The target is a peptidyl-prolyl cis-trans isomerase.

Target sequence: MAIELQTNKGLITIELEAQKAPKSVDNFTRYVKAGHYDNTVFHRVIDGFMIQGGGFPTRTPVNNEADNGLKNVIGTVAMARTNDPNSATSQFFINLVNNDFLDFRSKTPAGWGYTVFGKITAGMDVVNRIAKSRTGFVG

Starting minibinder sequence: MKLTLEEPELNRAGRDKYILLVIRKARERKNPDDEREVERMIERLGKIDPDFDYFSDMLRRYLRSQR

Backbone model:
Amino acid sequence: MAIELQTNKGLITIELEAQKAPKSVDNFTRYVKAGHYDNTVFHRVIDGFMIQGGGFPTRTPVNNEADNGLKNVIGTVAMARTNDPNSATSQFFINLVNNDFLDFRSKTPAGWGYTVFGKITAGMDVVNRIAKSRTGFVG
Amino acid sequence: MKLTLEEPELNRAGRDKYILLVIRKARERKNPDDEREVERMIERLGKIDPDFDYFSDMLRRYLRSQR
Repeated sequence: MAIELQTNKGLITIELEAQKAPKSVDNFTRYVKAGHYDNTVFHRVIDGFMIQGGGFPTRTPVNNEADNGLKNVIGTVAMARTNDPNSATSQFFINLVNNDFLDFRSKTPAGWGYTVFGKITAGMDVVNRIAKSRTGFVG
Repeated sequence: MKLTLEEPELNRAGRDKYILLVIRKARERKNPDDEREVERMIERLGKIDPDFDYFSDMLRRYLRSQR
């Protein structure tokens, strides 16, 4: 299943991993269908690491599915969360590089890691342009 | 020229880059003093950035990961 994110820098296409991350994909698509991601921004942008967006949650958390065998490699989409492994809601991030330190290691608070639930199939150039976004203010 | 990023995101970008540089050095040295400094920075940022809880675990995992 594919989702298109239309950004001010272009179109990004995400292929969702419904078989490997069914709860995370269901959660993400419910936010998409509700229009939740409309007019949100990538509010955390760190070139050489990841870009993160998804606004404020309106639904309960989804359990961690990071033990699904998918790795946080370049171009993958994963659920952002707080320190609680089962706290993911609306926020997600796109890996700009291979971030193996985010991968599942064990079913412990320190070992859970971050659920990969999709991958970029088109628009990685758009993602990279977002990552290199500059900021400034001229009054 | 006024860019479209919000004020919190502008300040966040600078802080995020800085803490990642500190962590990169700490990972190379594996020095407990550097690790304590990173933990203090994480605590401080958590008080001023309401979104920082979505980032702090990633930073701790990065700090403690092998190169």

All structures and effects on binding described here are computed predictions, and none has been measured in a laboratory.

What does the binder mutation D57P do? D57 sits in helix 3, where it forms a salt bridge with the target's R81, rests against its N83 and hydrogen bonds to its Y114. This design is predicted to bind far more weakly than the starting one and cannot be placed reliably on the target. Proline has neither a carboxylate nor a backbone amide hydrogen, so it probably removes the polar contacts and may also distort the helix.

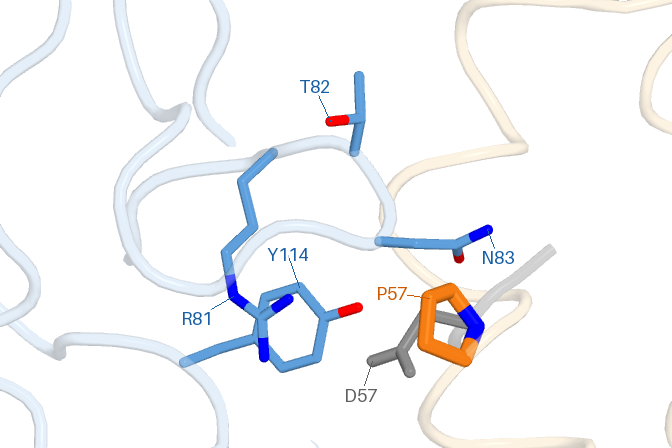
D57P is shown near target R81, T82, N83 and Y114, with the old side chain gray, the new one orange and target residues blue. The close-ups each come from a single predicted structure, whose polar contacts are dashed; the discussion ignores those that don't recur across predictions.

How does F52L+Y54F fare in the loop before helix 3? Binder F52 only grazes the target's R44, while Y54 lies against target A80, R81, T82 and Q91. The result is a poorer predicted binder than the start. Both new residues keep those contacts, but the binder shifts and its D16 stops packing against target R44. The tyrosine hydroxyl or the ring at position 52 may help seat the loop, though their effects cannot be separated.

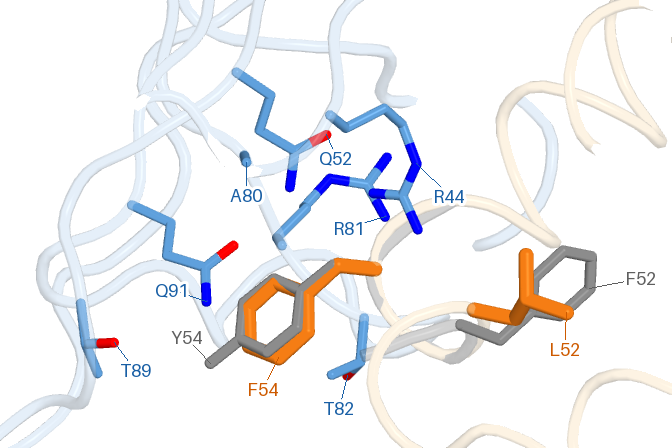
F52L+Y54F is shown with target residues including R44, A80, R81, T82 and Q91.

What follows from M58E in helix 3? The methionine nestles among target F49, F93, L102 and Y114, and its backbone hydrogen bonds to Y114. The mutation is expected to reduce affinity greatly, and no dependable bound arrangement emerges. The likely reason is that glutamate must give up water to enter this hydrophobic pocket and gets little in return.

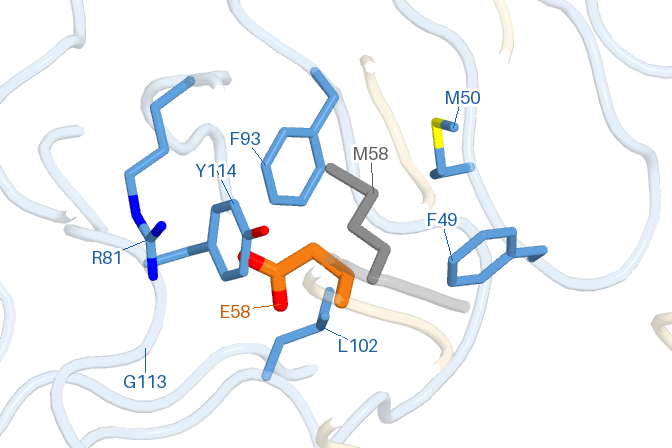
M58E is shown among target F49, M50, F93, L102 and Y114.

Does K2R matter? This lysine, in the binder's N-terminal loop, has no lasting contact with the target in the starting design. Predicted binding is about the same, so the start remains the best design so far. Although the binder shifts, arginine finds no steady partner either, as seems reasonable for a swap that preserves charge.

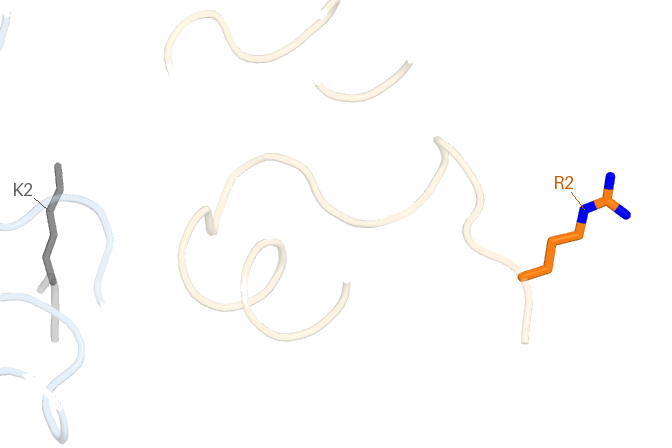
K2R is shown with no target residue close enough to draw.

What if two loop charges are neutralized by D49N+D53Q? Binder D49 brushes target R44, and D53 leans on target T82. Expected affinity is essentially unchanged, and the pair is not kept. The amides retain the old contacts while the binder moves: its Y54 gains a backbone hydrogen bond to target Q52 and packing with target P57, and its M58 reaches target M50. Target R44 loses both its salt bridge with binder D16 and the nearby like charge of binder R12, so gains and losses may cancel.

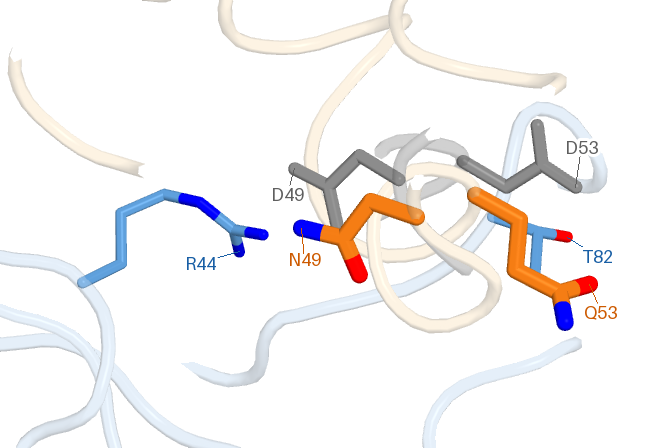
D49N+D53Q is shown beside target R44 and T82.

How about D53N alone, which replaces the aspartate against target T82 with a neutral group of similar shape? By the score, this design is level with the start, which stays in place. N53 only skims target R81, T82 and N83. As the binder shifts, its R15 approaches the like charge of target R44 and its D57 leaves target N83. The negative charge at position 53 appears dispensable.

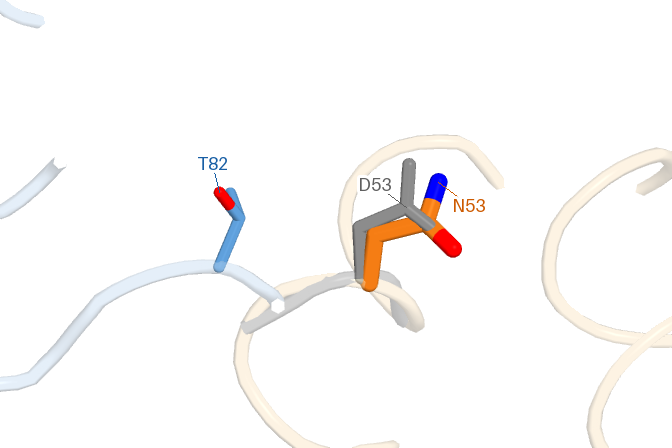
D53N is shown next to target T82.

What happens when D53P puts proline at that same loop position beside target T82? This design is predicted to bind more tightly and becomes the best design so far, so D53P is carried forward. P53 itself has only glancing contact with target R81, T82 and N83. Elsewhere, binder I19 meets target I46, the backbone of binder Y54 hydrogen bonds to target Q52, and binder M58 reaches target M50, while binder R12 and D16 disengage from target R44. Since asparagine also removed the charge without benefit, proline probably helps by stiffening the loop in a suitable shape.

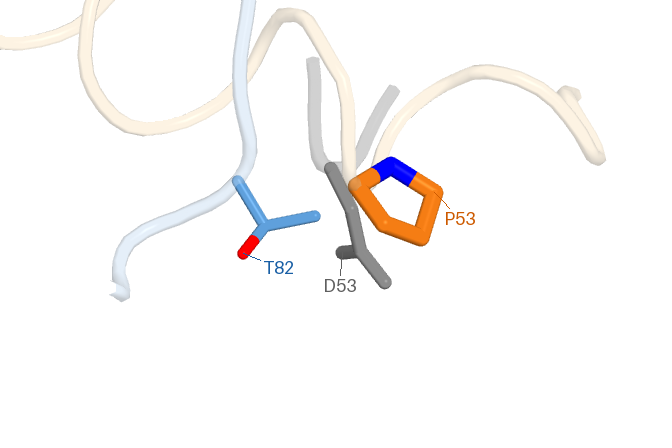
D53P is shown next to target T82.

What does I19V+D57P do on this new background? I19 in helix 1 touches target I46, and D57 still engages target R81, N83 and Y114. The design is far inferior by the score to the best design so far, with no trustworthy placement on the target. D57P had this effect alone, so little can be learned about the shorter valine.

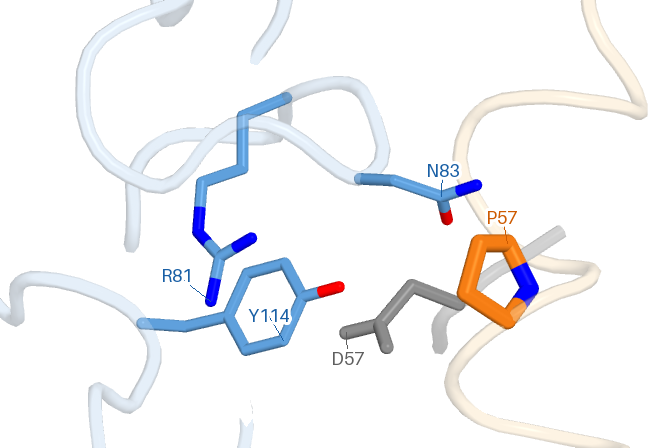
The D57P mutation of this pair is shown with target R81, N83 and Y114.

And what of K2S+D57P? In the best design so far, binder K2 packs and hydrogen bonds with target Q6 and pairs backbones with target N39, while D57 contacts target R81, N83 and Y114. A much weaker binder is expected, and its position on the target is uncertain. The proline is again the likely cause and masks any effect of serine.

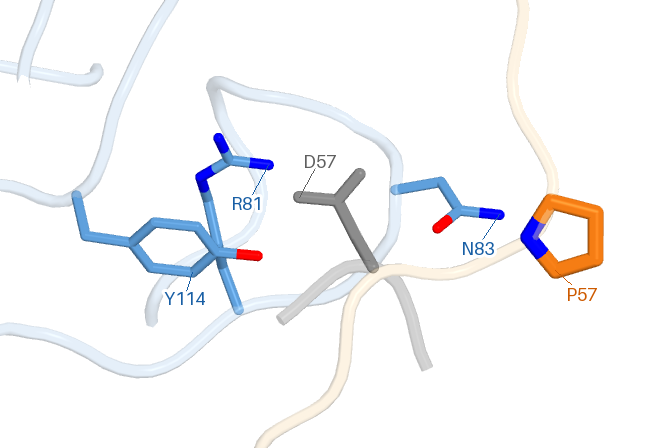
The D57P half of K2S+D57P is shown near target R81, N83 and Y114.

How does the loop respond to D51S+P53L? Binder D51 hydrogen bonds to target H43 and Q91, lies against H43 and forms a salt bridge with target R44; P53 lightly brushes target R81, T82 and N83. The pair is expected to reduce affinity. S51 makes just a hydrogen bond to R44, L53 settles against T82, and binder R61 loses its hydrogen bond to the backbone of target F101. The thinner polar network, a looser loop or both could be responsible.

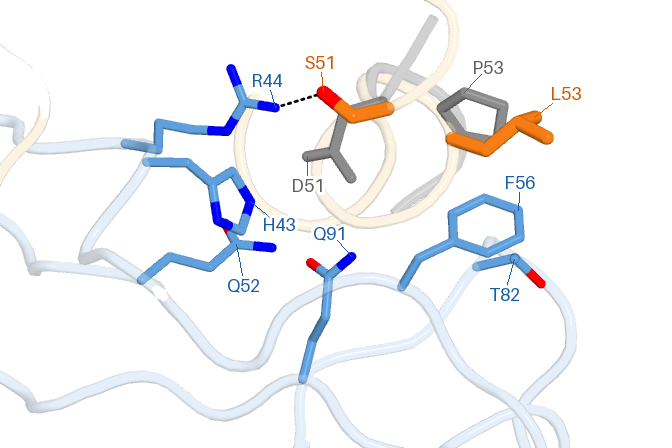
D51S+P53L is shown with target H43, R44, T82 and Q91.

What comes of E7K+F55Q? Binder E7, in a loop, hardly reaches target V41, whereas F55 in helix 3 presses against target R44, I46, F49 and M50. This is a far poorer predicted binder. K7 remains peripheral, and Q55 packs and hydrogen bonds with R44 but leaves the hydrophobic residues. The salt bridges from binder D51 and D57 also vanish, although the binder's N-terminal loop gains backbone hydrogen bonds. Losing the aromatic ring is the likelier cause, but the charge reversal may contribute.

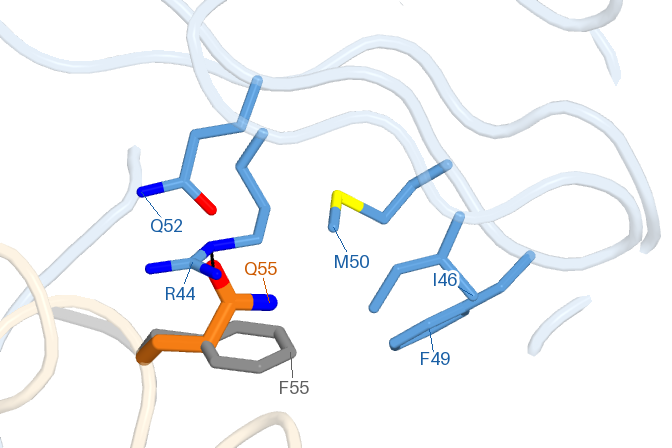
F55Q is shown with target R44, I46, F49, M50 and Q52.

What does F55L+D57P do to helix 3? F55 covers the target patch of R44, I46, F49 and M50, and D57 faces target R81, N83 and Y114. Binding is predicted to be much weaker, and no convincing complex results. That matches the other designs containing P57, so the leucine cannot be judged here.

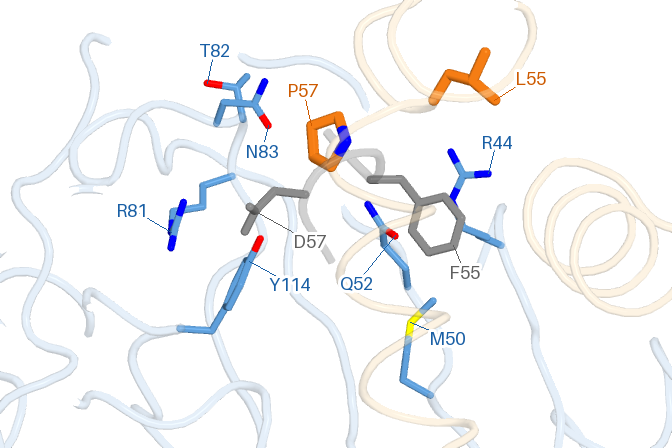
F55L+D57P is shown with target R44, M50, R81, N83 and Y114.

What, then, does F55L do alone at that patch? The design is predicted to bind more weakly than the best design so far. Leucine still lies against target R44 but loses I46, F49 and M50. Hydrophobic character alone seems insufficient: spanning this surface probably takes the reach and broad face of a ring.

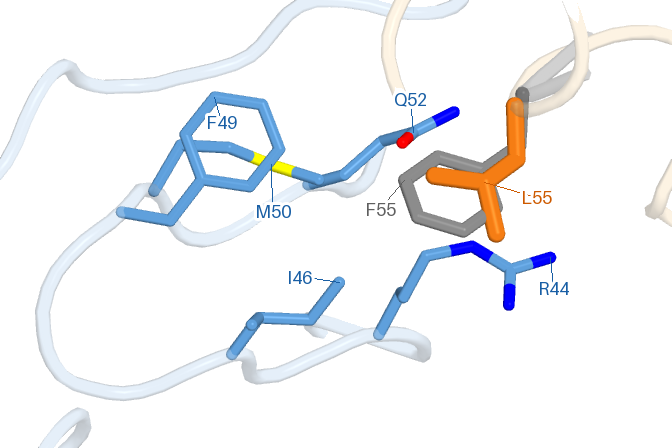
F55L is shown with target R44, I46, F49, M50 and Q52.

How does D16L+D57S compare? D16 in helix 1 now forms a salt bridge with target R134, and D57 has its contacts with target R81, N83 and Y114. A large reduction in affinity is expected. S57 keeps only the hydrogen bond to Y114, while binder L16 and L20 take the place of I19 against target I46. Both mutations remove a salt bridge, and helix 1 repacks, so either could account for the loss.

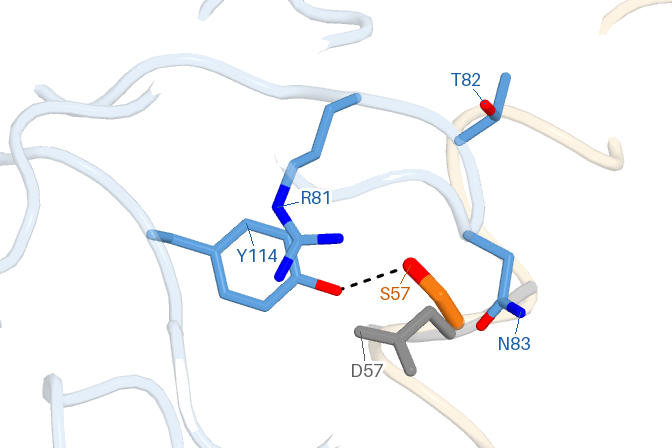
D57S is shown near target R81, T82, N83 and Y114.

What does D57P do as the sole addition to the D53P design, where the aspartate meets target R81, N83 and Y114? It gives a far poorer predicted binder with no well-defined bound position. The contrast with position 53 suggests that proline's constraint can suit a loop yet be costly at a helical site with polar partners.

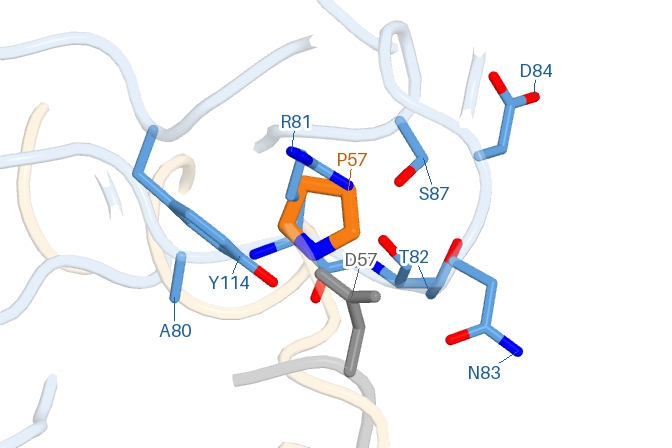
D57P is shown with target residues including R81, T82, N83 and Y114.

Does adding a charge to helix 1 through A13E make a difference? The alanine has no persistent target contact. Expected affinity stays about where it was, and the mutation is not retained. Glutamate gains no steady partner, and binder K2 stops packing against target Q6. Position 13 probably leaves the charge free to stay in water.

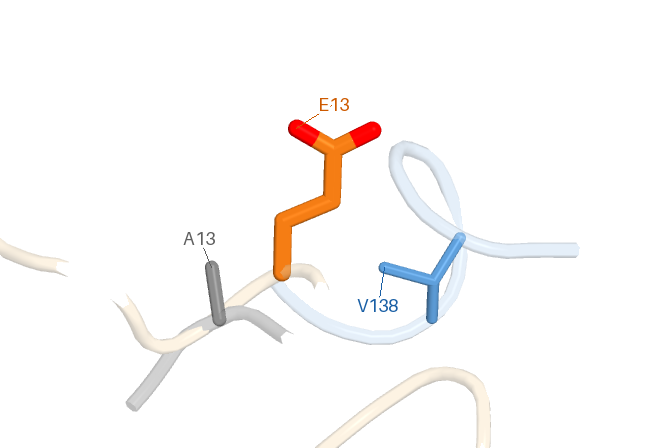
A13E is shown with target V138.

What about R24K+L59F, in helices 1 and 3 respectively? Neither original residue touches the target consistently. This design is expected to be a stronger binder and becomes the best design so far, with both mutations joining D53P. The new residues also lack steady target contacts, but binder R12 gains a hydrogen bond to the backbone of target F42. A change in the binder's own packing is possible, though the contacts do not establish a cause or say which mutation matters.

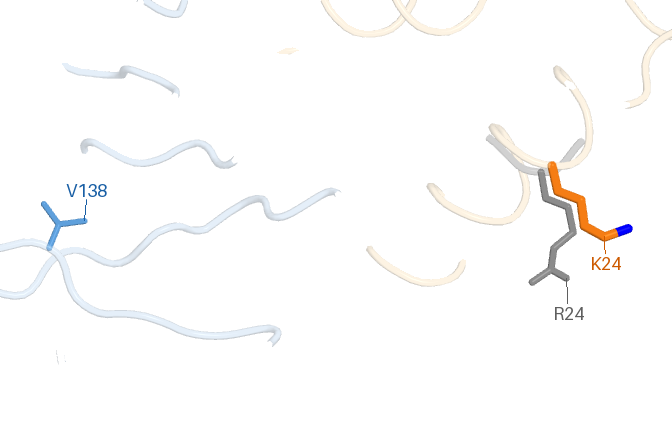
R24K is shown with target V138.

How does the updated binder take N31S+D57P? Its loop residue N31 has no regular target partner, and D57 now touches target N83 and hydrogen bonds to target Y114 without the R81 salt bridge. By the score the design is greatly inferior, and it cannot be positioned with confidence. Because that bridge was already absent, proline's cost probably goes beyond losing it, although N31S is not tested alone.

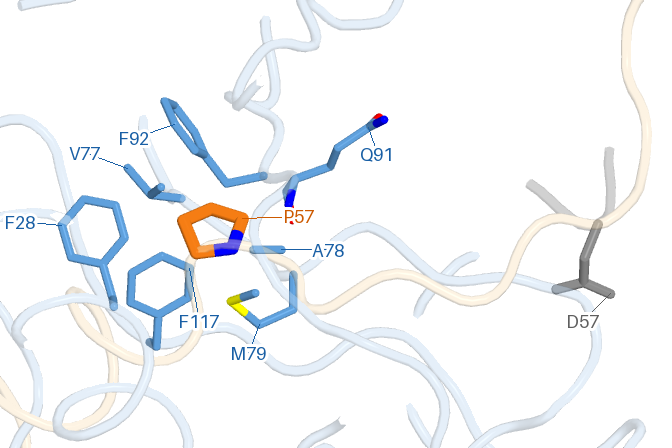
D57P is shown with target residues including V77, A78, M79 and Q91.

What is the effect of D16E, which keeps the charge and adds one methylene group? In the best design so far, this helix 1 aspartate makes no sustained target contact. The design is predicted to bind far more weakly, and no reliable complex is found. The contacts do not explain so large a change.

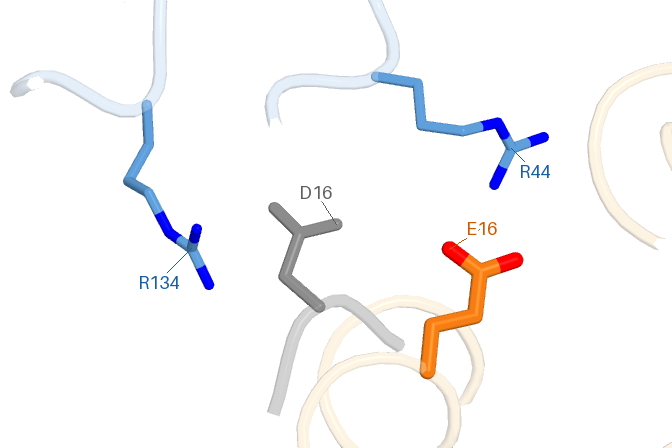
D16E is shown with target R44 and R134.

The best design overall is therefore R24K+D53P+L59F, a far better predicted binder than the start, with a confidently modelled interface.

Final sequence: MKLTLEEPELNRAGRDKYILLVIKKARERKNPDDEREVERMIERLGKIDPDFPYFSDMFRRYLRSQR

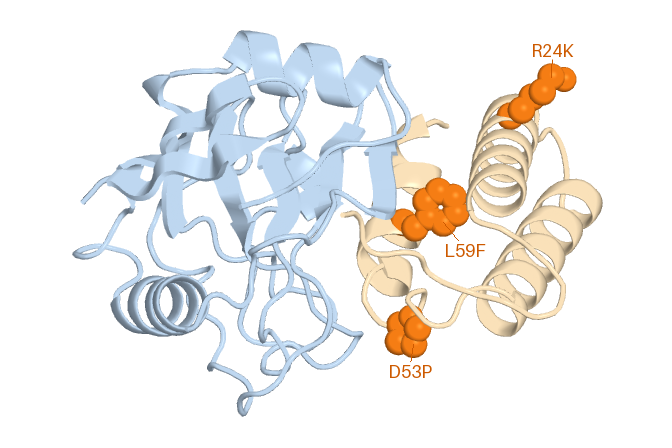
The final complex is shown with the target pale blue, the binder pale orange and the side chains changed by R24K+D53P+L59F as orange spheres.

For this target, the predictions favor a hydrophobic center on binder helix 3. Position 55 is best served, among the residues tried, by phenylalanine spanning target R44, I46, F49 and M50. Position 58 suits a nonpolar side chain such as methionine, reaching among target F49, M50, F93, L102 and Y114. Binder R61, Y62 and S65 extend the interface around target F101, and helix 1 adds I19 against target I46 and hydrogen bonds from R12 and R15 to the target backbone, though none of these is tested individually.

Around that center, the predictions favor aspartate at binder position 51, facing target H43, R44 and Q91, and at 57, facing target N83 and Y114. They also favor proline at 53, keeping F52 and Y54 beside it, and the pair K24 and F59. The changes to avoid in the binder are proline at 57, a negative charge at 58, a smaller or polar residue at 55 and, for reasons that remain unclear, glutamate at 16.